# Fitting a nanobody to a glycerol-3-phosphate cytidylyltransferase

On this glycerol-3-phosphate cytidylyltransferase from Sulfitobacter, greasy side chains lie among charged and polar ones, on a surface made of helices and loops. A binder has to cover the hydrocarbon without stranding polar groups that were content in water. Ours is a nanobody of 116 residues, numbered straight along the chain rather than by an antibody scheme. Every structure and outcome here is computed, with no laboratory measurement behind it.

Target: MIVTSIPHRVLLTYGVFDDLGPDSTARLRRLSGLGRELIVGCATDALCRRMGRPVTTPYAVRRMRLERTRYVSRVIGQDCWDQLRTDIVNYNVSALALGTVPAGVDLGSLADIVQLLPLPGRVAPYVDTDARLAS

Starting nanobody: EVQLVESGGGLVQAGGSLRLFCAASGFTVSSYSMAWLRQAPGKRREWVALISKSGRLFYADSVKDRFTISRDNAKNTVSLQMNSLKPEDTAIYFCARLSPNIEPLWGQGTQVTVSS

Predicted structure:
């Protein structure tokens, strides 16, 4: 198979991944096609509690399942949203594909250091497209 | 040749102040987002402060109100003013150039040690 367009070096997405069913796997596959590497930040159990997101699978298991997924190049732990800028710089991230983010997380301020992409199958609430802006 | 060189690190007592400098060559600092990160012994490197191309300032919660990032376009430098220093600020501090289109450029780092 010839891949004719891979616009990004490293993509980062965050998620809980309480299960890893066909929909989640298909989303990871589509993301992996947008860049050379796909890094997945797996929310820790503590972060899930702070976000009010109940989980049935412990973080260690959720992370291990992601690490075994052929589309995922690296799994990192997400302990807080403040780490987003750290992860971008430390892992040489060129693009973000995030779903809903907590209030107070300013994705627009990151456009200077990463390209913001919609999450496949859903439009990210903070993606803003302006066809009149160049560069 | 493109590079970043940090300076200004040293030993300082808790409560004291220190100013770090990042000198850039081979590119213009105002054309990129510039950041400071730090790495304490036994910990992963963490983001500290960022100044965007447009001049917006962002700080990690742990340093907010104590540290100030600034840019001097005439000298082509970025600096980090660190006030009210605590022992937990002890780390190697790195300057970085960031862009969505190219790999980050890193300096070699400068050691900051805060004694109690």
């Amino acid at each position: 198979m010839i891949v004719t367009s891979i616009p990004h070096r490293v993509l980062l997405t965050y998620g809980v991944f309480d299960d890893l069913g066909p929909d989640s796997t298909a989303r990871l596959r589509r993301l992996s096609g947008l860049g050379r590497e796909l890094i997945v930040g797996c929310a820790t159990d503590a972060l899930c509690r702070r976000m009010g997101r109940p989980v049935t699978t412990p973080y260690a298991v959720r992370r291990m399942r992601l690490e075994r997924t052929r589309y995922v190049s690296r799994v990192i732990g997400q302990d807080c949203w403040d780490q987003l800028r750290t992860d971008i710089v430390n892992y040489n991230v060129s693009a973000l594909a995030l779903g809903t983010v907590p209030a107070g997380v300013d994705l627009g301020s990151l456009a200077d250091i990463v390209q913001l992409l919609p999450l496949p199958g859903r439009v990210a609430p903070y993606v803003d497209t302006d066809a009149r802006l160049a560069s | 040749e493109v590079q970043l060189v940090e300076s200004g690190g040293g030993l300082v007592q808790a409560g004291g102040s220190l100013r770090l400098f990042c000198a850039a060559s081979g590119f213009t600092v105002s054309s990129y987002s510039m950041a400071w990160l730090r790495q304490a012994p036994g910990k992963r490197r963490e983001w500290v402060a960022l100044i965007s191309k447009s001049g917006r300032l962002f700080y990690a919660d742990s340093v907010k109100d104590r540290f100030t990032i600034s840019r001097d376009n005439a000298k082509n430098t970025v600096s980090l003013q660190m006030n009210s220093l605590k022992p937990e600020d002890t780390a190697i501090y790195f300057c970085a150039r960031l862009s969505p289109n190219i790999e980050p450029l890193w300096g070699q780092g400068t050691q900051v040690t805060v004694s109690s």

At the outset, the binder's framework lies against the target's helix around Arg85 to Asn90, while CDR3 reaches the loop around Asp112 to Val114. Each design alters the working design, the best so far, and is compared with it.

1. Leu98→Tyr and Ile102→Val, both in CDR3, reduce predicted binding. Leucine rests on the target's Val89 and Ile113. Tyrosine keeps both, adds Ile88, Asn92 and Val93, and hydrogen bonds to target backbone. Meanwhile, the backbone hydrogen bond from position 102 moves from the target's Arg9 to Asn92, and binder Arg45 loses its backbone bond to target Asn90. The larger ring may displace its neighbours, though either change could be responsible. Neither is kept.

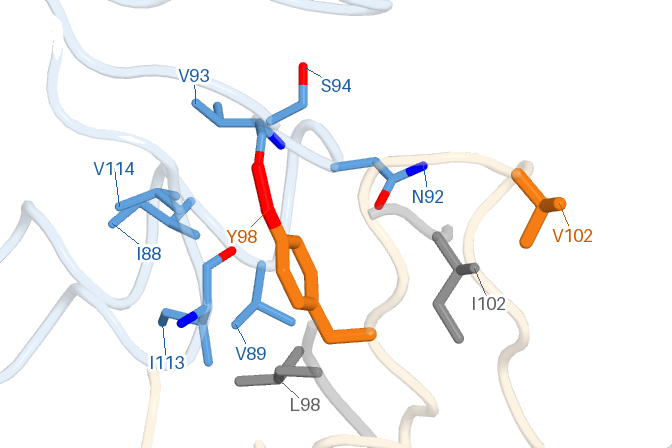
Leu98→Tyr and Ile102→Val near target Val89, Asn92 and Ile113, with old side chains gray, new ones orange and target residues blue. Only one of the repeated predictions is pictured each time, with dashes for its possible hydrogen bonds; the text follows the consensus of the predictions, so the two can differ.

2. With Pro100→Ile and Asn101→Gln in CDR3, predicted binding is improved. Isoleucine covers the target's Asp112, Ile113 and Val114 as proline did, but adds backbone hydrogen bonds to Arg9 and Asp112. Proline has no backbone NH to donate, so replacing it plausibly helps the loops pair. Gln101 only grazes target Arg9, where asparagine had no steady partner. Both changes enter the working design.

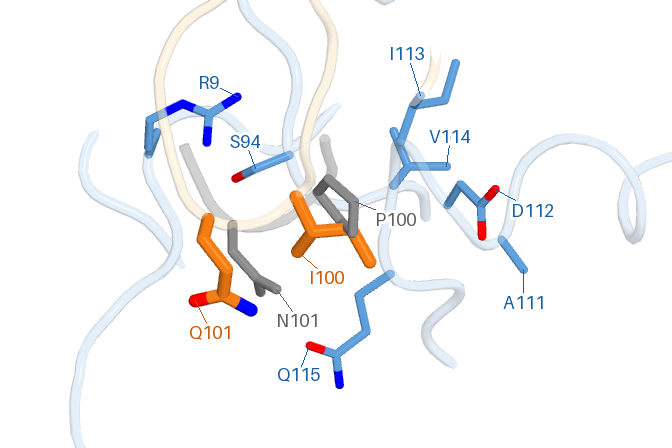
Pro100→Ile and Asn101→Gln beside target Arg9, Asp112, Ile113 and Val114.

3. Leu50→Phe in CDR2 and Ile100→Tyr in CDR3 leave predicted binding essentially unchanged. Phenylalanine lies against the target's Arg85 and Ile113, where leucine only brushed Ile113. Tyr100 extends to target Gln115 and gains a backbone bond with Ile113, but gives up the one to Arg9. Gains and losses may cancel, and the working design stays as it is.

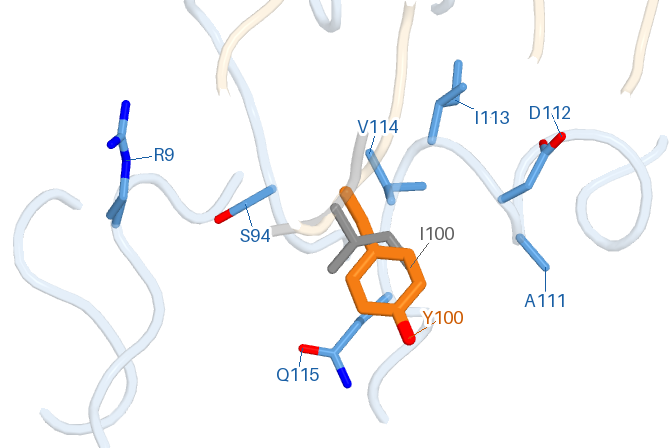
Ile100→Tyr beside target Arg9 and the stretch from Asp112 to Gln115.

4. Ser99→Arg and Pro104→Gln, both in CDR3, are strongly disfavored by the calculation. Serine lightly touched the target's Arg9, Asp112 and Ile113, whereas arginine finds no steady partner. Gln104 sits on target Asn92 just as proline did. Binder residues 100 and 102 both lose their backbone bonds to target Arg9, suggesting that this combination unsettles the loop. The pair is dropped.

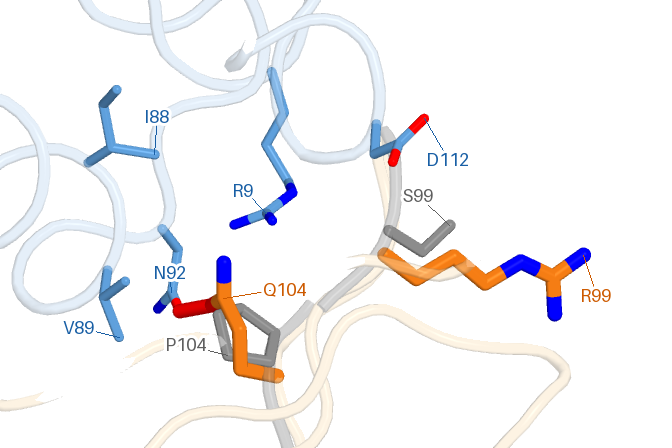
Ser99→Arg and Pro104→Gln with target Arg9, Val89, Asn92 and Asp112.

5. Ser52→Ala in CDR2 and Leu98→Ser in CDR3 make the nanobody far less likely to bind, by the model. No reliable complex emerges, so there are no new contacts to read. Ser52 had only skimmed the target's Asp112, while Leu98 covered Val89 and Ile113. Putting a small polar group on those hydrophobic residues is the likelier culprit, but that is an inference. Both are discarded.

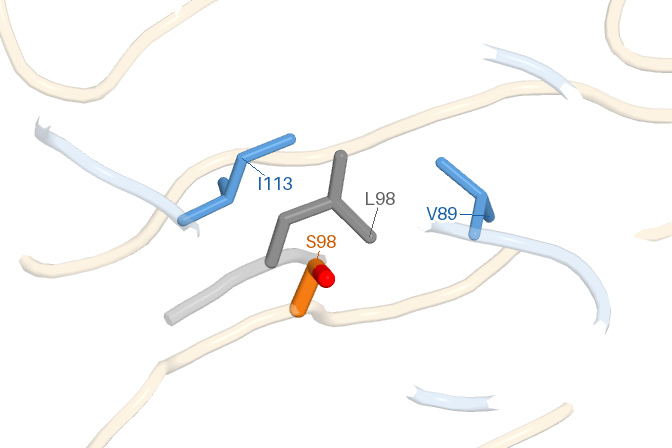
Leu98→Ser with target Val89 and Ile113.

6. For Lys53→Asn and Phe58→Thr in CDR2, with Ile100→Ser and Gln101→Glu in CDR3, the predicted effect is sharply negative. The nanobody docks differently. Position 53 loses its backbone bond to the target's Asp112, and position 58 leaves Ser109 for Thr56. Ser100 now meets target Val16, Phe17 and Arg27, and Glu101 forms a salt bridge with Arg27. These contacts belong to another pose and say little about any one change. None is retained.

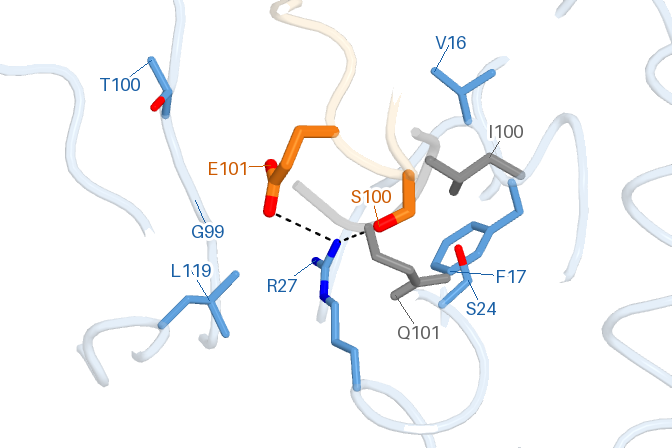
Ile100→Ser and Gln101→Glu near target Val16, Phe17 and Arg27, with the old binder laid onto the new pose.

7. Leu50→Phe and Ser52→Thr in CDR2, plus Ile100→Tyr and Pro104→Gln in CDR3, are favored by the calculation. Phe50 again spans the target's Arg85 and Ile113, and Thr52 lightly touches Ser109 and Asp112. Tyr100 reaches target Ser94 and Gln115, this time keeping the backbone bond to Arg9. Gln104 offers an amide that proline lacks and bonds to the backbone of target Val89, while binder Trp47 gains hydrogen bonds to target Asp82. Since the two aromatic changes made no net difference in design 3, Thr52, Gln104 or both seem to tip the balance. All four are carried forward.

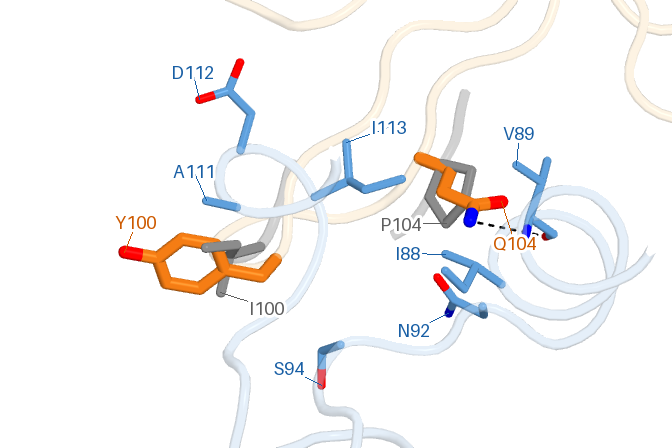
Ile100→Tyr and Pro104→Gln with target Val89, Asn92, Ser94 and Ile113.

8. Lys53→His and Phe58→Ala in CDR2, with Ser99→Phe and Ile102→Gln in CDR3, greatly reduce predicted binding. The model cannot place this nanobody with confidence. Previously, Lys53 held the target's Asp112, Phe58 lay on Arg85 and Ser109, and the backbones of residues 99 and 102 bonded to Arg9. With so much altered together, the cause cannot be picked out, and the working design stands.

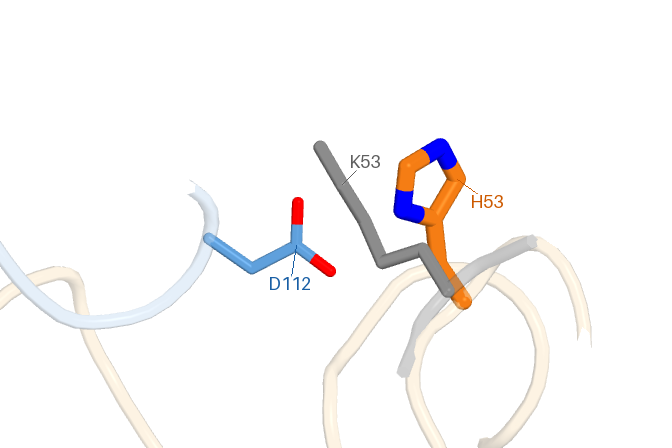
Lys53→His beside target Asp112, with the variant laid onto the earlier design's pose.

9. Ser33→Thr, a lone change in CDR1, has a positive predicted effect. Serine hydrogen bonds to the target's Asp112. Threonine preserves that bond and also presses against Ile113. Its extra methyl group seems well suited to a spot where a carboxylate adjoins a hydrophobic side chain, adding coverage without sacrificing the hydroxyl. Thr33 joins the working design.

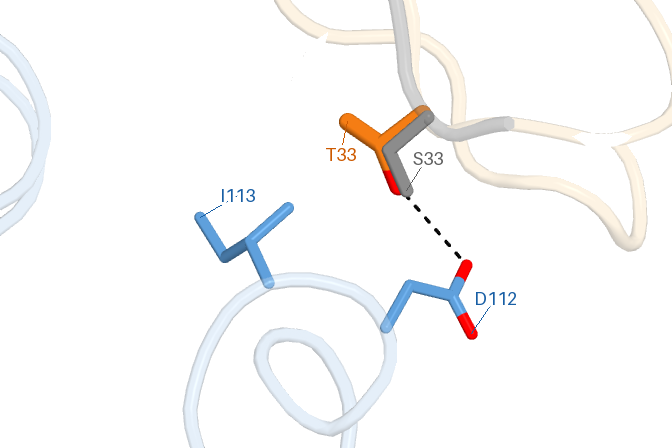
Ser33→Thr beside target Asp112 and Ile113.

10. With Phe50→Leu and Arg56→Lys in CDR2, and Tyr100→Pro and Gln104→Pro in CDR3, predicted binding falls steeply. Leu50 hardly reaches the target's Arg85, and Lys56 loses arginine's salt bridge to Asp106. Pro100 still covers the target loop but forfeits the backbone bond with Ile113, and Pro104 forfeits the bond to Val89. Binder Thr33 and Trp47 lose hydrogen bonds too. The damage is probably shared, and all four changes are set aside.

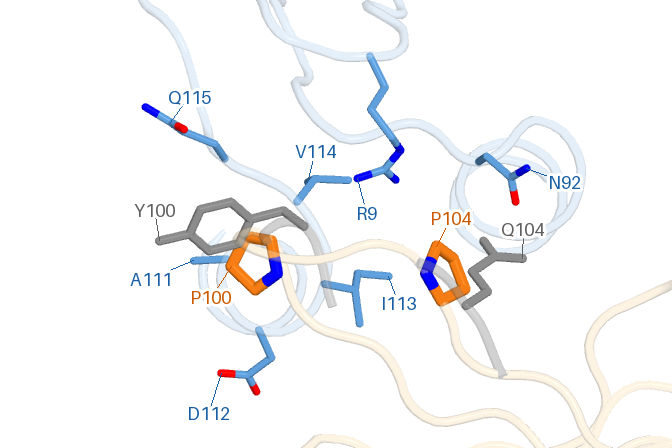
Tyr100→Pro and Gln104→Pro with target Asn92 and residues Asp112 to Gln115.

11. The calculation heavily disfavors Thr33→Gln in CDR1 combined with Lys53→Pro in CDR2. Glutamine still touches the target's Ile113, but bonds to the backbone of Ser109 instead of to Asp112. Proline, lacking both a charge and an NH, loses lysine's salt bridge and backbone bond to that same aspartate. Stripping a covered carboxylate of these partners is a likely explanation. Neither change survives.

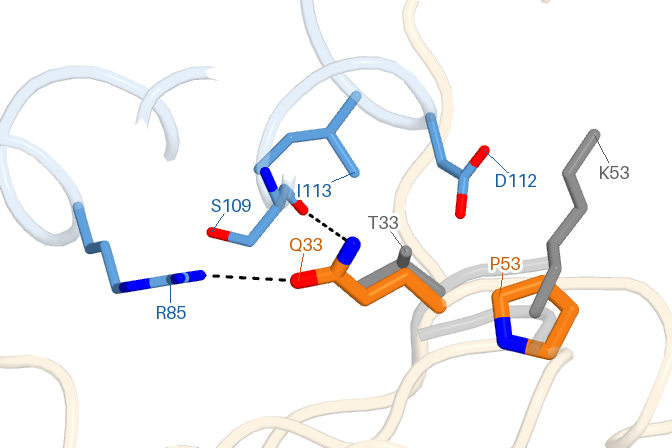
Thr33→Gln and Lys53→Pro around target Ser109, Asp112 and Ile113.

12. Phe58→Ile in CDR2 leaves predicted binding about level. Isoleucine rests on the target's Arg85 and Ser109 just as phenylalanine does, so an aromatic ring appears unnecessary here. The working design keeps Phe58.

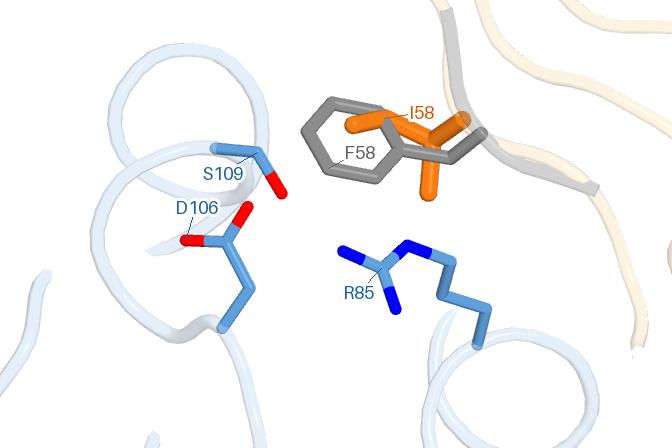
Phe58→Ile near target Arg85, Asp106 and Ser109.

13. Phe58→Ala in CDR2 and Ser99→Arg in CDR3 make binding more likely, by the model. Alanine withdraws from the target's Ser109 and scarcely touches Arg85. Binder Thr52 and Arg56 now settle onto Ser109, perhaps because the ring is out of the way, and Tyr100 gains a hydrogen bond to target Gln115. Arg99, like serine, only grazes target Asp112 and Ile113. Each change appeared earlier in a design that fared far worse (8 and 4), so context evidently matters. Both are adopted.

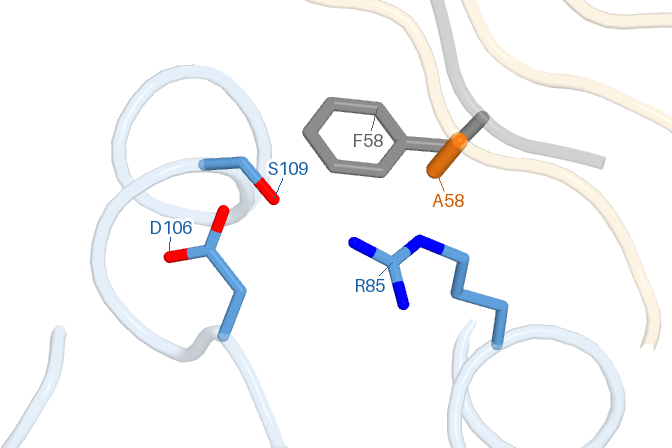
Phe58→Ala near target Arg85, Asp106 and Ser109.

14. The predicted effect of Ala58→Tyr in CDR2 and Arg99→Met in CDR3 is negative. Tyrosine puts a ring back on the target's Arg85 and Ser109. Binder Thr52 and Arg56 come off Ser109, and Tyr100 loses its bond to target Gln115. Met99 makes the same faint contacts as arginine. This fits the idea that bulk at 58 obstructs its neighbours, although losing the charge at 99 may also count. Ala58 and Arg99 remain.

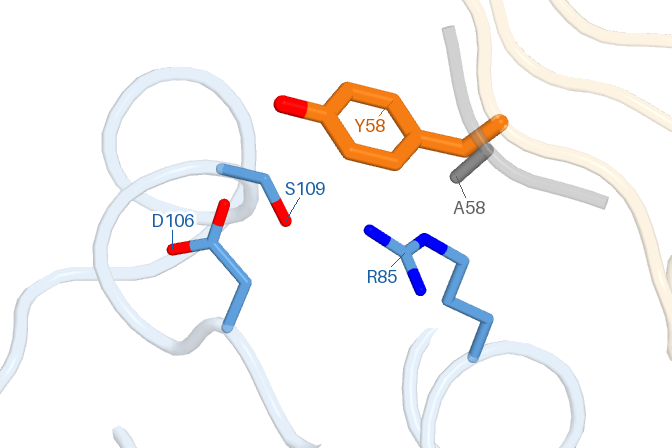
Ala58→Tyr near target Arg85, Asp106 and Ser109.

15. Leu98→Pro in CDR3 reduces predicted binding. Proline still contacts the target's Val89 and Ile113, but nearby hydrogen bonds disappear: binder Tyr100 loses those to target Asp112 and Gln115, and binder Gln104 loses one to Asn92. Proline's constrained backbone may reshape the loop. Leucine stays.

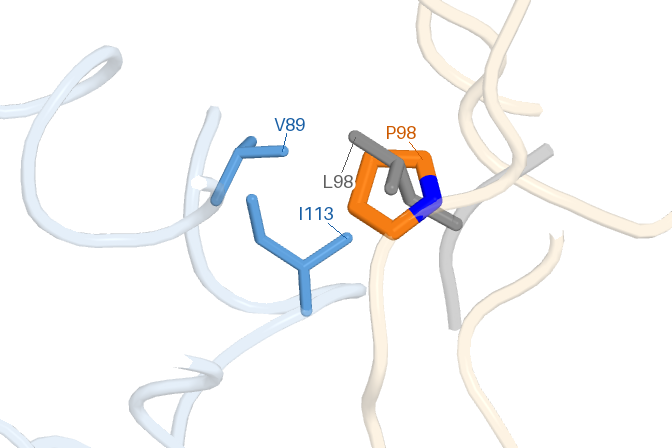
Leu98→Pro against target Val89 and Ile113.

16. Phe50→Leu in CDR2 is disfavored by the calculation. The ring bridges the target's Arg85 and Ile113, whereas leucine loses Ile113 and merely brushes Arg85 and Ser109. Binder Trp47 also loses its hold on target Asp82. Made alone, this change shows that Phe50 contributes to the prediction here, probably by filling the space between helix and loop. It is not kept.

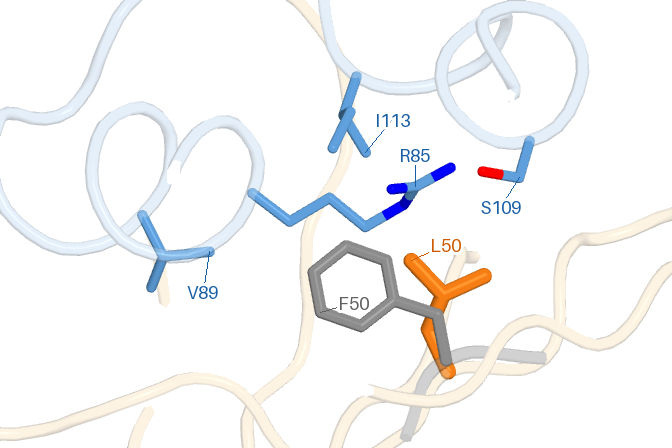
Phe50→Leu among target Arg85, Val89, Ser109 and Ile113.

The best overall is design 13, with a confidently modelled interface and far better predicted binding than the start. It carries Ser33→Thr, Leu50→Phe, Ser52→Thr, Phe58→Ala, Ser99→Arg, Pro100→Tyr, Asn101→Gln and Pro104→Gln.

Final nanobody: EVQLVESGGGLVQAGGSLRLFCAASGFTVSSYTMAWLRQAPGKRREWVAFITKSGRLAYADSVKDRFTISRDNAKNTVSLQMNSLKPEDTAIYFCARLRYQIEQLWGQGTQVTVSS

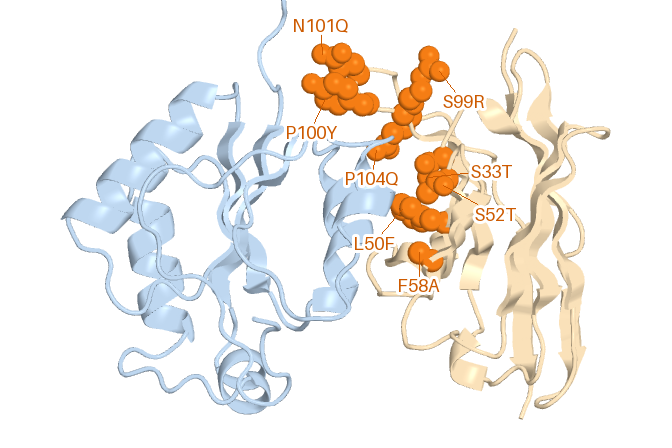
The whole final complex, with the target pale blue, the binder pale orange and side chains that differ from the start as orange spheres.

What this target wants, according to the predictions, is hydrophobic cover for its Val89 and Ile113, ringed by hydrogen bonds. On the binder, they favor leucine at 98, an aromatic ring at 50 and threonine at 33, whose hydroxyl also serves target Asp112. The unaltered framework holds the target helix: Leu37 and Trp106 on Val89, Trp47 along Asp82 to Thr86, Arg44 at Asp87 and Arg45 at Asn90.

Evidence for the other binder positions comes mostly from combined changes. The favored designs have a large residue with a free backbone NH at 100, lying along target Asp112 to Gln115. The best also has Lys53 at target Asp112, Arg56 paired with Asp106, and Gln104 bonding to Val89 and Asn92. Alanine at 58, together with Arg99, appears to leave room for Thr52 and Arg56 to meet target Ser109.

The predictions argue against replacing Leu98 with proline, shrinking Phe50 and, less directly, putting serine or tyrosine at 98, proline at 53 or 100, or anything that deprives target Asp112 of its partners. Extra contacts alone are no assurance of better predicted binding, particularly when they cost the backbone hydrogen bonds around them.